# Reading an Interface Residue by Residue: A Nanobody Against a Burkholderia Adhesion Domain

The target is a fimbrial-type adhesion domain-containing protein from Burkholderia; the sequence shown may be one domain of it. Fimbrial adhesins are surface proteins that help bacteria attach to other cells and surfaces. The binder is a nanobody, a single antibody domain that contacts its target through three loops (CDR1, CDR2 and CDR3) and, here, some of its framework. All structures and binding outcomes below are computed, not measured in a laboratory.

Target sequence: MGTVSAGDFEGVDTKTTPKDFKIMLKNCPGGMNSIKYQLDPTTPIKDKSNSVITLQAGGATGVGLQLMDNSGSAVPLQEAIPVSDYHGSGGNFTIPLKAAYYQTDSKITGGAANAAVDFTMTYE

Starting nanobody sequence: QVQLQESGGGLVQPGGSLRLSCAASGSFDDDFEHGWYRQPPGKQREWVATIIGGYLTFYADSVKGRFAISRDNAKNTVYLQMNDLKPEDTAVYYCNAENGYSDSWGQGTQVTVSS

Residues are numbered sequentially along each chain, so nanobody numbers may differ from standard antibody schemes.

The site on the target is built largely from strands. Target residues F21, I23, L39, L65, V117 and F119 offer a greasy surface, while K19, K22 and K26 bring positive charge. The chain start at M1 and G2 and the loop residue N114 lie at one edge. In the starting model, CDR2 runs along the target strand from A115 to F119, with backbone hydrogen bonds from binder residues 55, 57 and 59. Binder residues L56 and F58 face the greasy surface, and CDR1 and CDR3 supply acidic groups near the lysines.

Each candidate below carries one substitution and is compared with the parent sequence, meaning the best design so far. A substitution predicted to improve binding joins the parent; any other is set aside.

1. The first candidate carries F58L, in CDR2. In the parent sequence, F58 packs against target residues F21, I23, L39, V117 and F119. For F58L, predicted binding to the target is about steady, and the parent keeps F58. L58 still reaches I23 and F119 but loses the other three. Elsewhere, the D31 salt bridge with K19 disappears, as do contacts from L56 to L65 and from the T57 side chain to the backbone of A115. Leucine is smaller than phenylalanine, which probably explains its shorter reach, but the contacts do not show why these losses carry no clear cost.

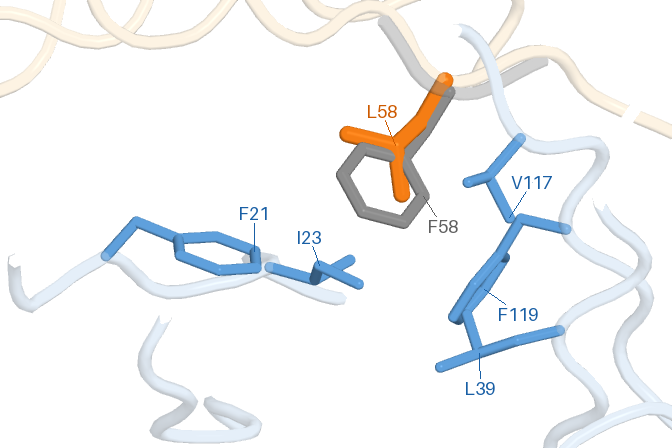
Close-up of F58L, with the old side chain in gray, the new one in orange and target residues F21, I23, L39, V117 and F119 in blue. Here and below, any dashes link polar atoms that lie close in one sampled model; a bond that most other predictions lack is treated as absent in the text.

2. The next candidate carries T57M, also in CDR2. T57 shares backbone hydrogen bonds with target residues A115 and V117, adds a side-chain hydrogen bond to the backbone of A115, and packs against A116. The sequence containing T57M is predicted to bind the target more tightly, so M57 joins the parent sequence. The backbone pairing and the A116 contact remain, while the side-chain hydrogen bond is lost, along with D31's salt bridge to K19 and E33's contact with F21. Methionine's larger, less polar side chain may suit the alanine surface better, though the contacts alone do not account for the gain.

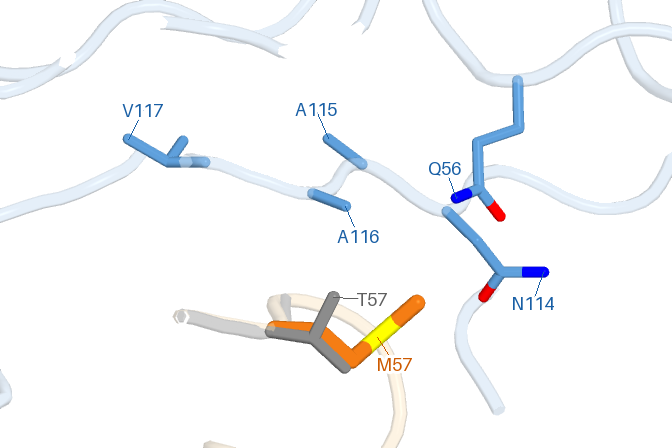
Close-up of T57M beside target residues Q56, N114, A115, A116 and V117.

3. This candidate carries G54R, in the part of CDR2 near the start of the target chain. G54 has only slight contact with target residues M1, G2 and N114. Following G54R, the target is expected to be bound worse than by the running best, and G54 stays. R54 makes only a glancing approach to N114, although the neighboring Y55 now packs against M1. Arginine is long and charged, and it probably gains too little here to repay replacing a compact glycine.

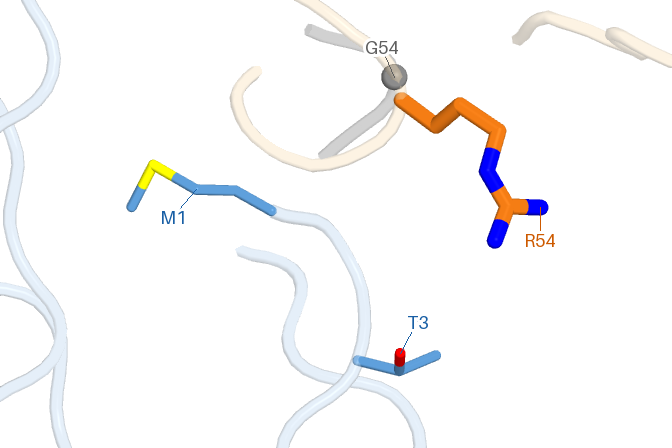
Close-up of G54R near target residues M1 and T3.

4. The CDR1 substitution E33D shortens an acidic side chain by one carbon. E33 makes a side-chain hydrogen bond to the backbone of target residue K22 and packs against the same residue. When E33D is modeled, the complex with the target is predicted to be stabilized, and D33 joins M57 in the parent sequence. D33 forms a salt bridge with K19 instead. Around it, Q44 gains contact with N27, and W47 and T50 with I23, while F58 loses F119. A likely reason is that the shorter acid keeps its negative charge and pairs it with a lysine, though the surrounding shifts may contribute.

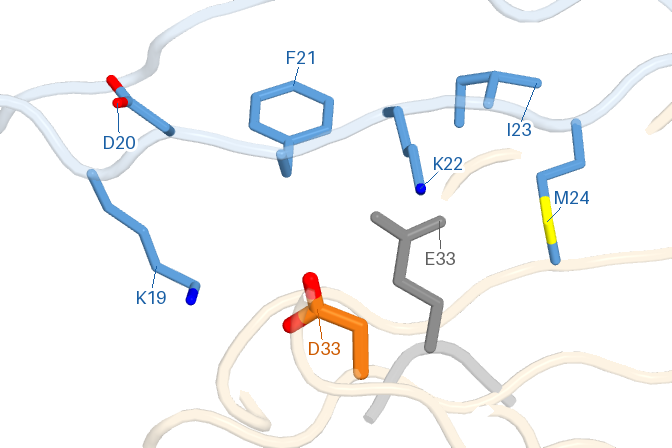
Close-up of E33D with target residues K19, D20, F21, K22, I23 and M24.

5. The next substitution, Y55M, returns to CDR2. Y55 packs against target residues G2, K19, Y101 and N114, and its backbone hydrogen-bonds with that of A115. The modeled complex suggests that Y55M, versus the running best, greatly loosens binding to the target, so Y55 is retained. M55 keeps the backbone pairing and its contacts with K19 and Y101, and adds A99, but G2 and N114 are lost. Methionine has neither an aromatic ring nor a hydroxyl, and this mixed surface probably needs both.

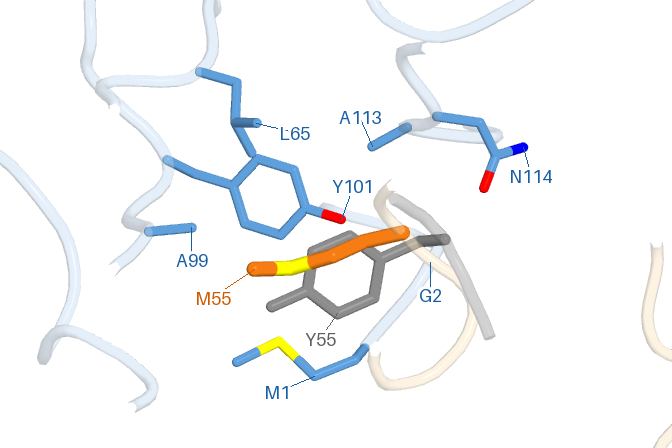
Close-up of Y55M with target residues M1, G2, L65, A99, Y101, A113 and N114.

6. In CDR3, this candidate carries E98M, replacing a charged side chain with a greasy one. E98 forms a salt bridge with target residue K22. For E98M, predicted binding to the target is higher, and M98 joins D33 and M57 in the parent sequence. The salt bridge goes, but M98 packs against both K22 and M24. Binder residue Y37 also packs against M24 and hydrogen-bonds to its backbone, while Q44 gains a hydrogen bond to N27. Methionine probably suits M24 because both side chains are nonpolar.

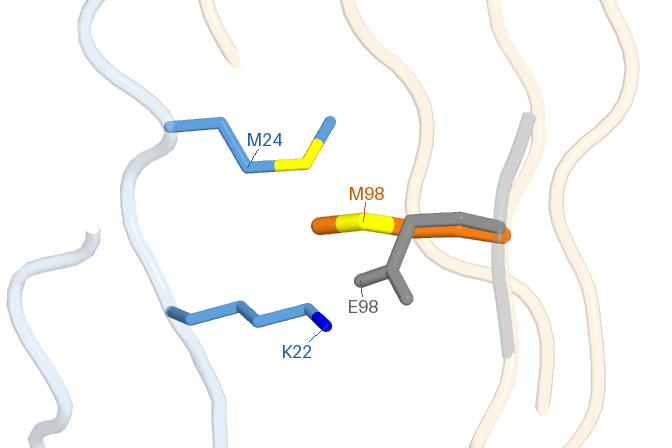
Close-up of E98M with target residues K22 and M24.

7. N96W places a large aromatic residue elsewhere in CDR3. N96 makes only fleeting contact with target residue M24. The sequence containing N96W is predicted to bind the target with roughly unchanged tightness, and the parent keeps N96. W96 finds no lasting contact with the target, and both Y37 and M98 stop packing against M24. Added bulk probably does little where the side chain has no stable partner; why the lost M24 contacts bring no clear penalty remains unexplained.

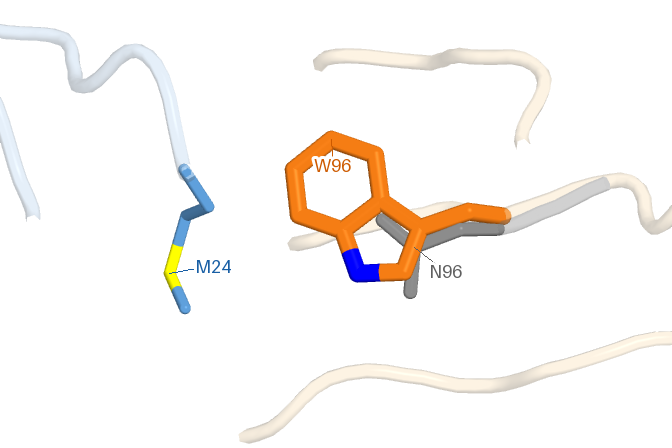
Close-up of N96W near target residue M24.

8. Y55F removes only the hydroxyl group from the CDR2 tyrosine. In the current parent, Y55 packs against target residues G2, Y101 and N114 and keeps its backbone pairing with A115. Following Y55F, the target is predicted to be bound worse than by the running best, and the tyrosine stays. F55 retains the pairing and touches M1, G2, K19, L65 and Y101, but no longer N114. The backbone hydrogen bond between G54 and M1 also disappears. The missing hydroxyl probably matters, since phenylalanine keeps the ring but not the polar group.

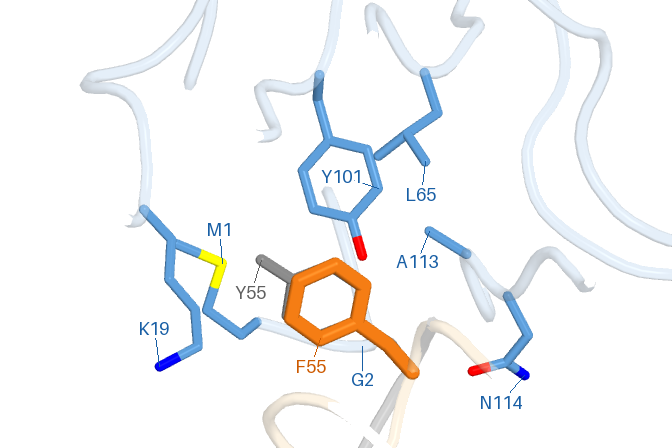
Close-up of Y55F with target residues M1, G2, K19, L65, Y101, A113 and N114.

9. F58Y makes the reverse kind of change at a neighboring position, adding a hydroxyl to an aromatic ring. F58 packs against target residues F21, I23, L39 and V117. When F58Y is modeled, the complex with the target is predicted to be strongly destabilized, so F58 remains. The model does not settle on a reliable placement for this candidate, so no new contacts can be read from it. One plausible reason is that a polar hydroxyl is poorly suited to such a greasy surface.

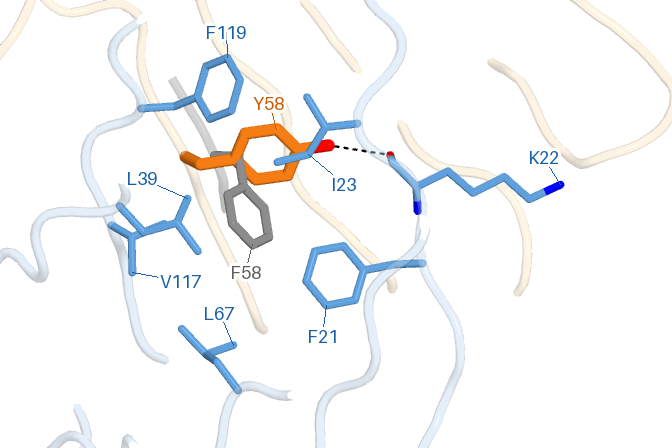
Close-up of F58Y with target residues F21, K22, I23, L39, L67, V117 and F119.

10. F58L appears again, now in a parent that carries D33, M57 and M98. F58 still packs against target residues F21, I23, L39 and V117. The modeled complex suggests that F58L, versus the running best, greatly loosens binding to the target, and F58 is kept. L58 holds only V117. Y55 gains K19 and L65, but Y37 loses its hydrogen bond to the backbone of M24, and T50 loses I23. The smaller, nonaromatic side chain probably fills this surface less well. The same substitution was nearly neutral in the starting sequence, so its cost depends on the surrounding sequence.

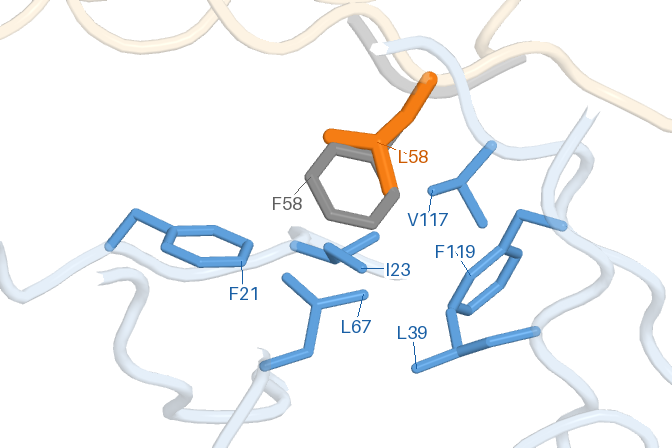
Close-up of F58L in the later parent, with target residues F21, I23, L39, L67, V117 and F119.

11. G53Y puts a bulky aromatic side chain on a CDR2 glycine. G53 just grazes target residue K19. For G53Y, predicted binding to the target is lower, and the glycine stays. Y53 does make new contacts: it packs against K19 and D20 and hydrogen-bonds to the backbone of D20. Yet the D33 salt bridge with K19 is lost, as are Y37's contacts with M24. The added bulk probably disturbs neighboring interactions worth more than those it brings.

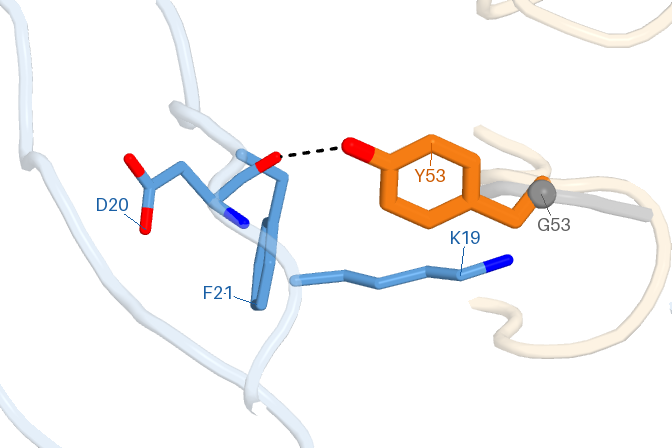
Close-up of G53Y with target residues K19, D20 and F21.

12. I52F enlarges a greasy CDR2 side chain. I52 packs against target residues K19 and F21. The sequence containing I52F is predicted to bind the target more loosely, so I52 is kept. F52 holds F21 and picks up K22 but releases K19. F58 regains F119, while D33 loses its salt bridge with K19 and Y37 loses M24. Here too, greater size is the likely problem, since both side chains are nonpolar.

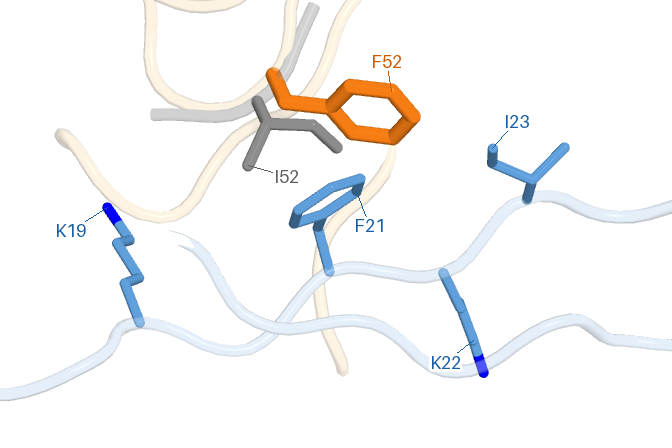
Close-up of I52F with target residues K19, F21, K22 and I23.

13. Y55R tests a long, positively charged side chain at position 55 in CDR2. Y55 packs against target residues G2, Y101 and N114 and pairs with A115 through its backbone. Following Y55R, the target is expected to be bound less well than by the running best, and Y55 stays. R55 packs against M1, G2 and N114, with side-chain hydrogen bonds to N114 and to the backbone of G2. The A115 pairing survives, but contact with Y101 and G54's hydrogen bond to M1 do not. Arginine offers polarity without an aromatic ring, which is probably not enough here.

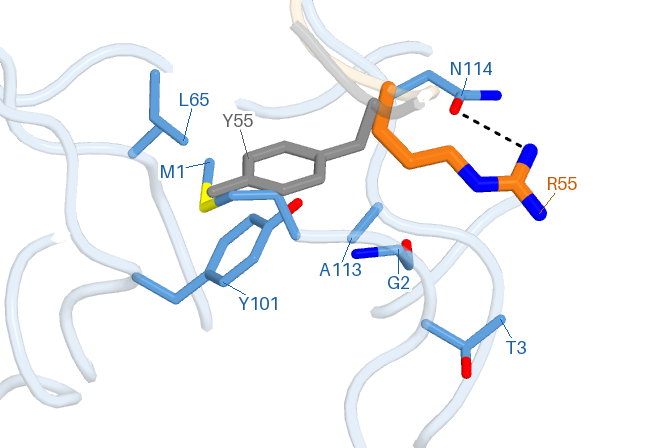
Close-up of Y55R with target residues M1, G2, T3, L65, Y101, A113 and N114.

14. L56M exchanges one nonpolar CDR2 side chain for another. L56 packs against target residues F21, L65 and A115. When L56M is modeled, the complex with the target is predicted to be strongly destabilized, and the leucine is retained. M56 keeps F21 and L65 but trades A115 for A99. Y55 gains M1, while G54 loses its backbone hydrogen bond there. These modest shifts do not explain so large a drop.

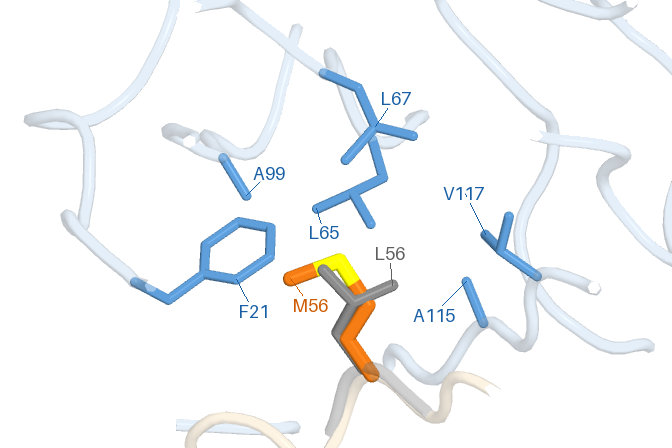
Close-up of L56M with target residues F21, L65, L67, A99, A115 and V117.

15. G53L places a greasy side chain on the glycine at position 53. G53 has only a passing contact with target residue K19. The modeled complex suggests that G53L, versus the running best, loosens binding to the target, so G53 stays. L53 packs against K19 and F21, F58 gains F119, and D103 forms a salt bridge with K26. Against this, D33 loses its salt bridge with K19, and Y37 loses M24. As with tyrosine here, side-chain bulk probably costs more than its new contacts return.

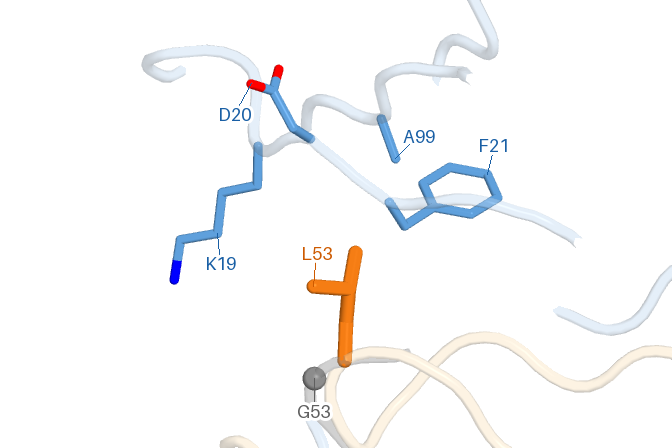
Close-up of G53L with target residues K19, D20, F21 and A99.

16. G54K puts a positive charge on the neighboring CDR2 glycine. In the current parent, G54 shares a backbone hydrogen bond with target residue M1. For G54K, predicted binding to the target is lower, and G54 is kept. That hydrogen bond is lost, and K54 only skims N114. Y55 gains M1 but gives up Y101. A long, charged side chain probably fits poorly here, as arginine also did.

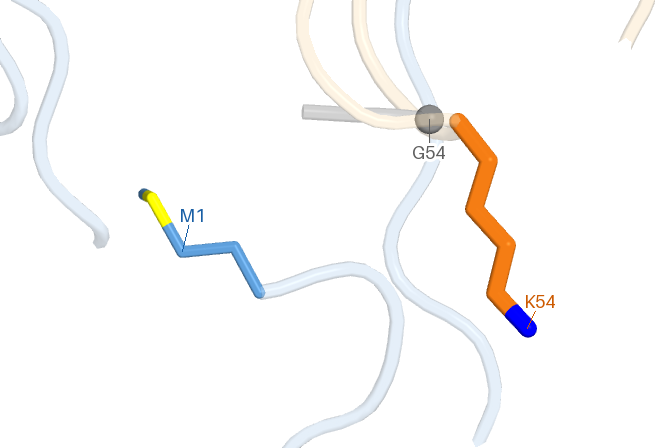
Close-up of G54K near target residue M1.

The overall best is the design carrying T57M, E33D and E98M together. It is predicted to bind far better than the starting nanobody, and its interface is modeled with confidence. Whether it binds in reality is unknown.

Final nanobody sequence: QVQLQESGGGLVQPGGSLRLSCAASGSFDDDFDHGWYRQPPGKQREWVATIIGGYLMFYADSVKGRFAISRDNAKNTVYLQMNDLKPEDTAVYYCNAMNGYSDSWGQGTQVTVSS

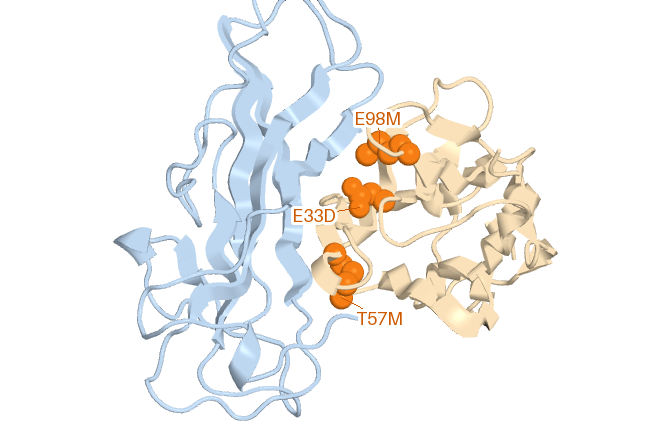
The whole final complex, with the target in pale blue, the binder in pale orange and the side chains that differ from the start shown as orange spheres.

## What this target wants from a binder

The predictions favor a binder whose CDR2 lies along the target strand from A115 to F119, joined to it by backbone hydrogen bonds. Position 58 should carry phenylalanine against the greasy patch of F21, I23, L39 and V117. Tyrosine there is strongly disfavored, and leucine is tolerated only in the starting sequence. Position 56 favors leucine over methionine, for reasons the contacts leave open. At position 57, methionine is preferred to threonine.

Position 55 wants tyrosine, with both its ring and its hydroxyl: phenylalanine, methionine and arginine are all predicted to be worse. Glycine is favored at positions 53 and 54, where every larger side chain tried lowers predicted binding, even when it gains contacts. Position 52 prefers isoleucine to the bulkier phenylalanine.

Near the lysines, the details matter more than charge alone. Aspartate at position 33, which can pair with K19, is favored over glutamate, whereas position 98 favors nonpolar methionine beside K22 and M24 over an acid. Contact with M24 accompanies that gain but cannot be given sole credit, because N96W loses much of it with little predicted change. The broader lesson is to judge a substitution by the whole interface: a new contact helps little if it costs the neighbors theirs.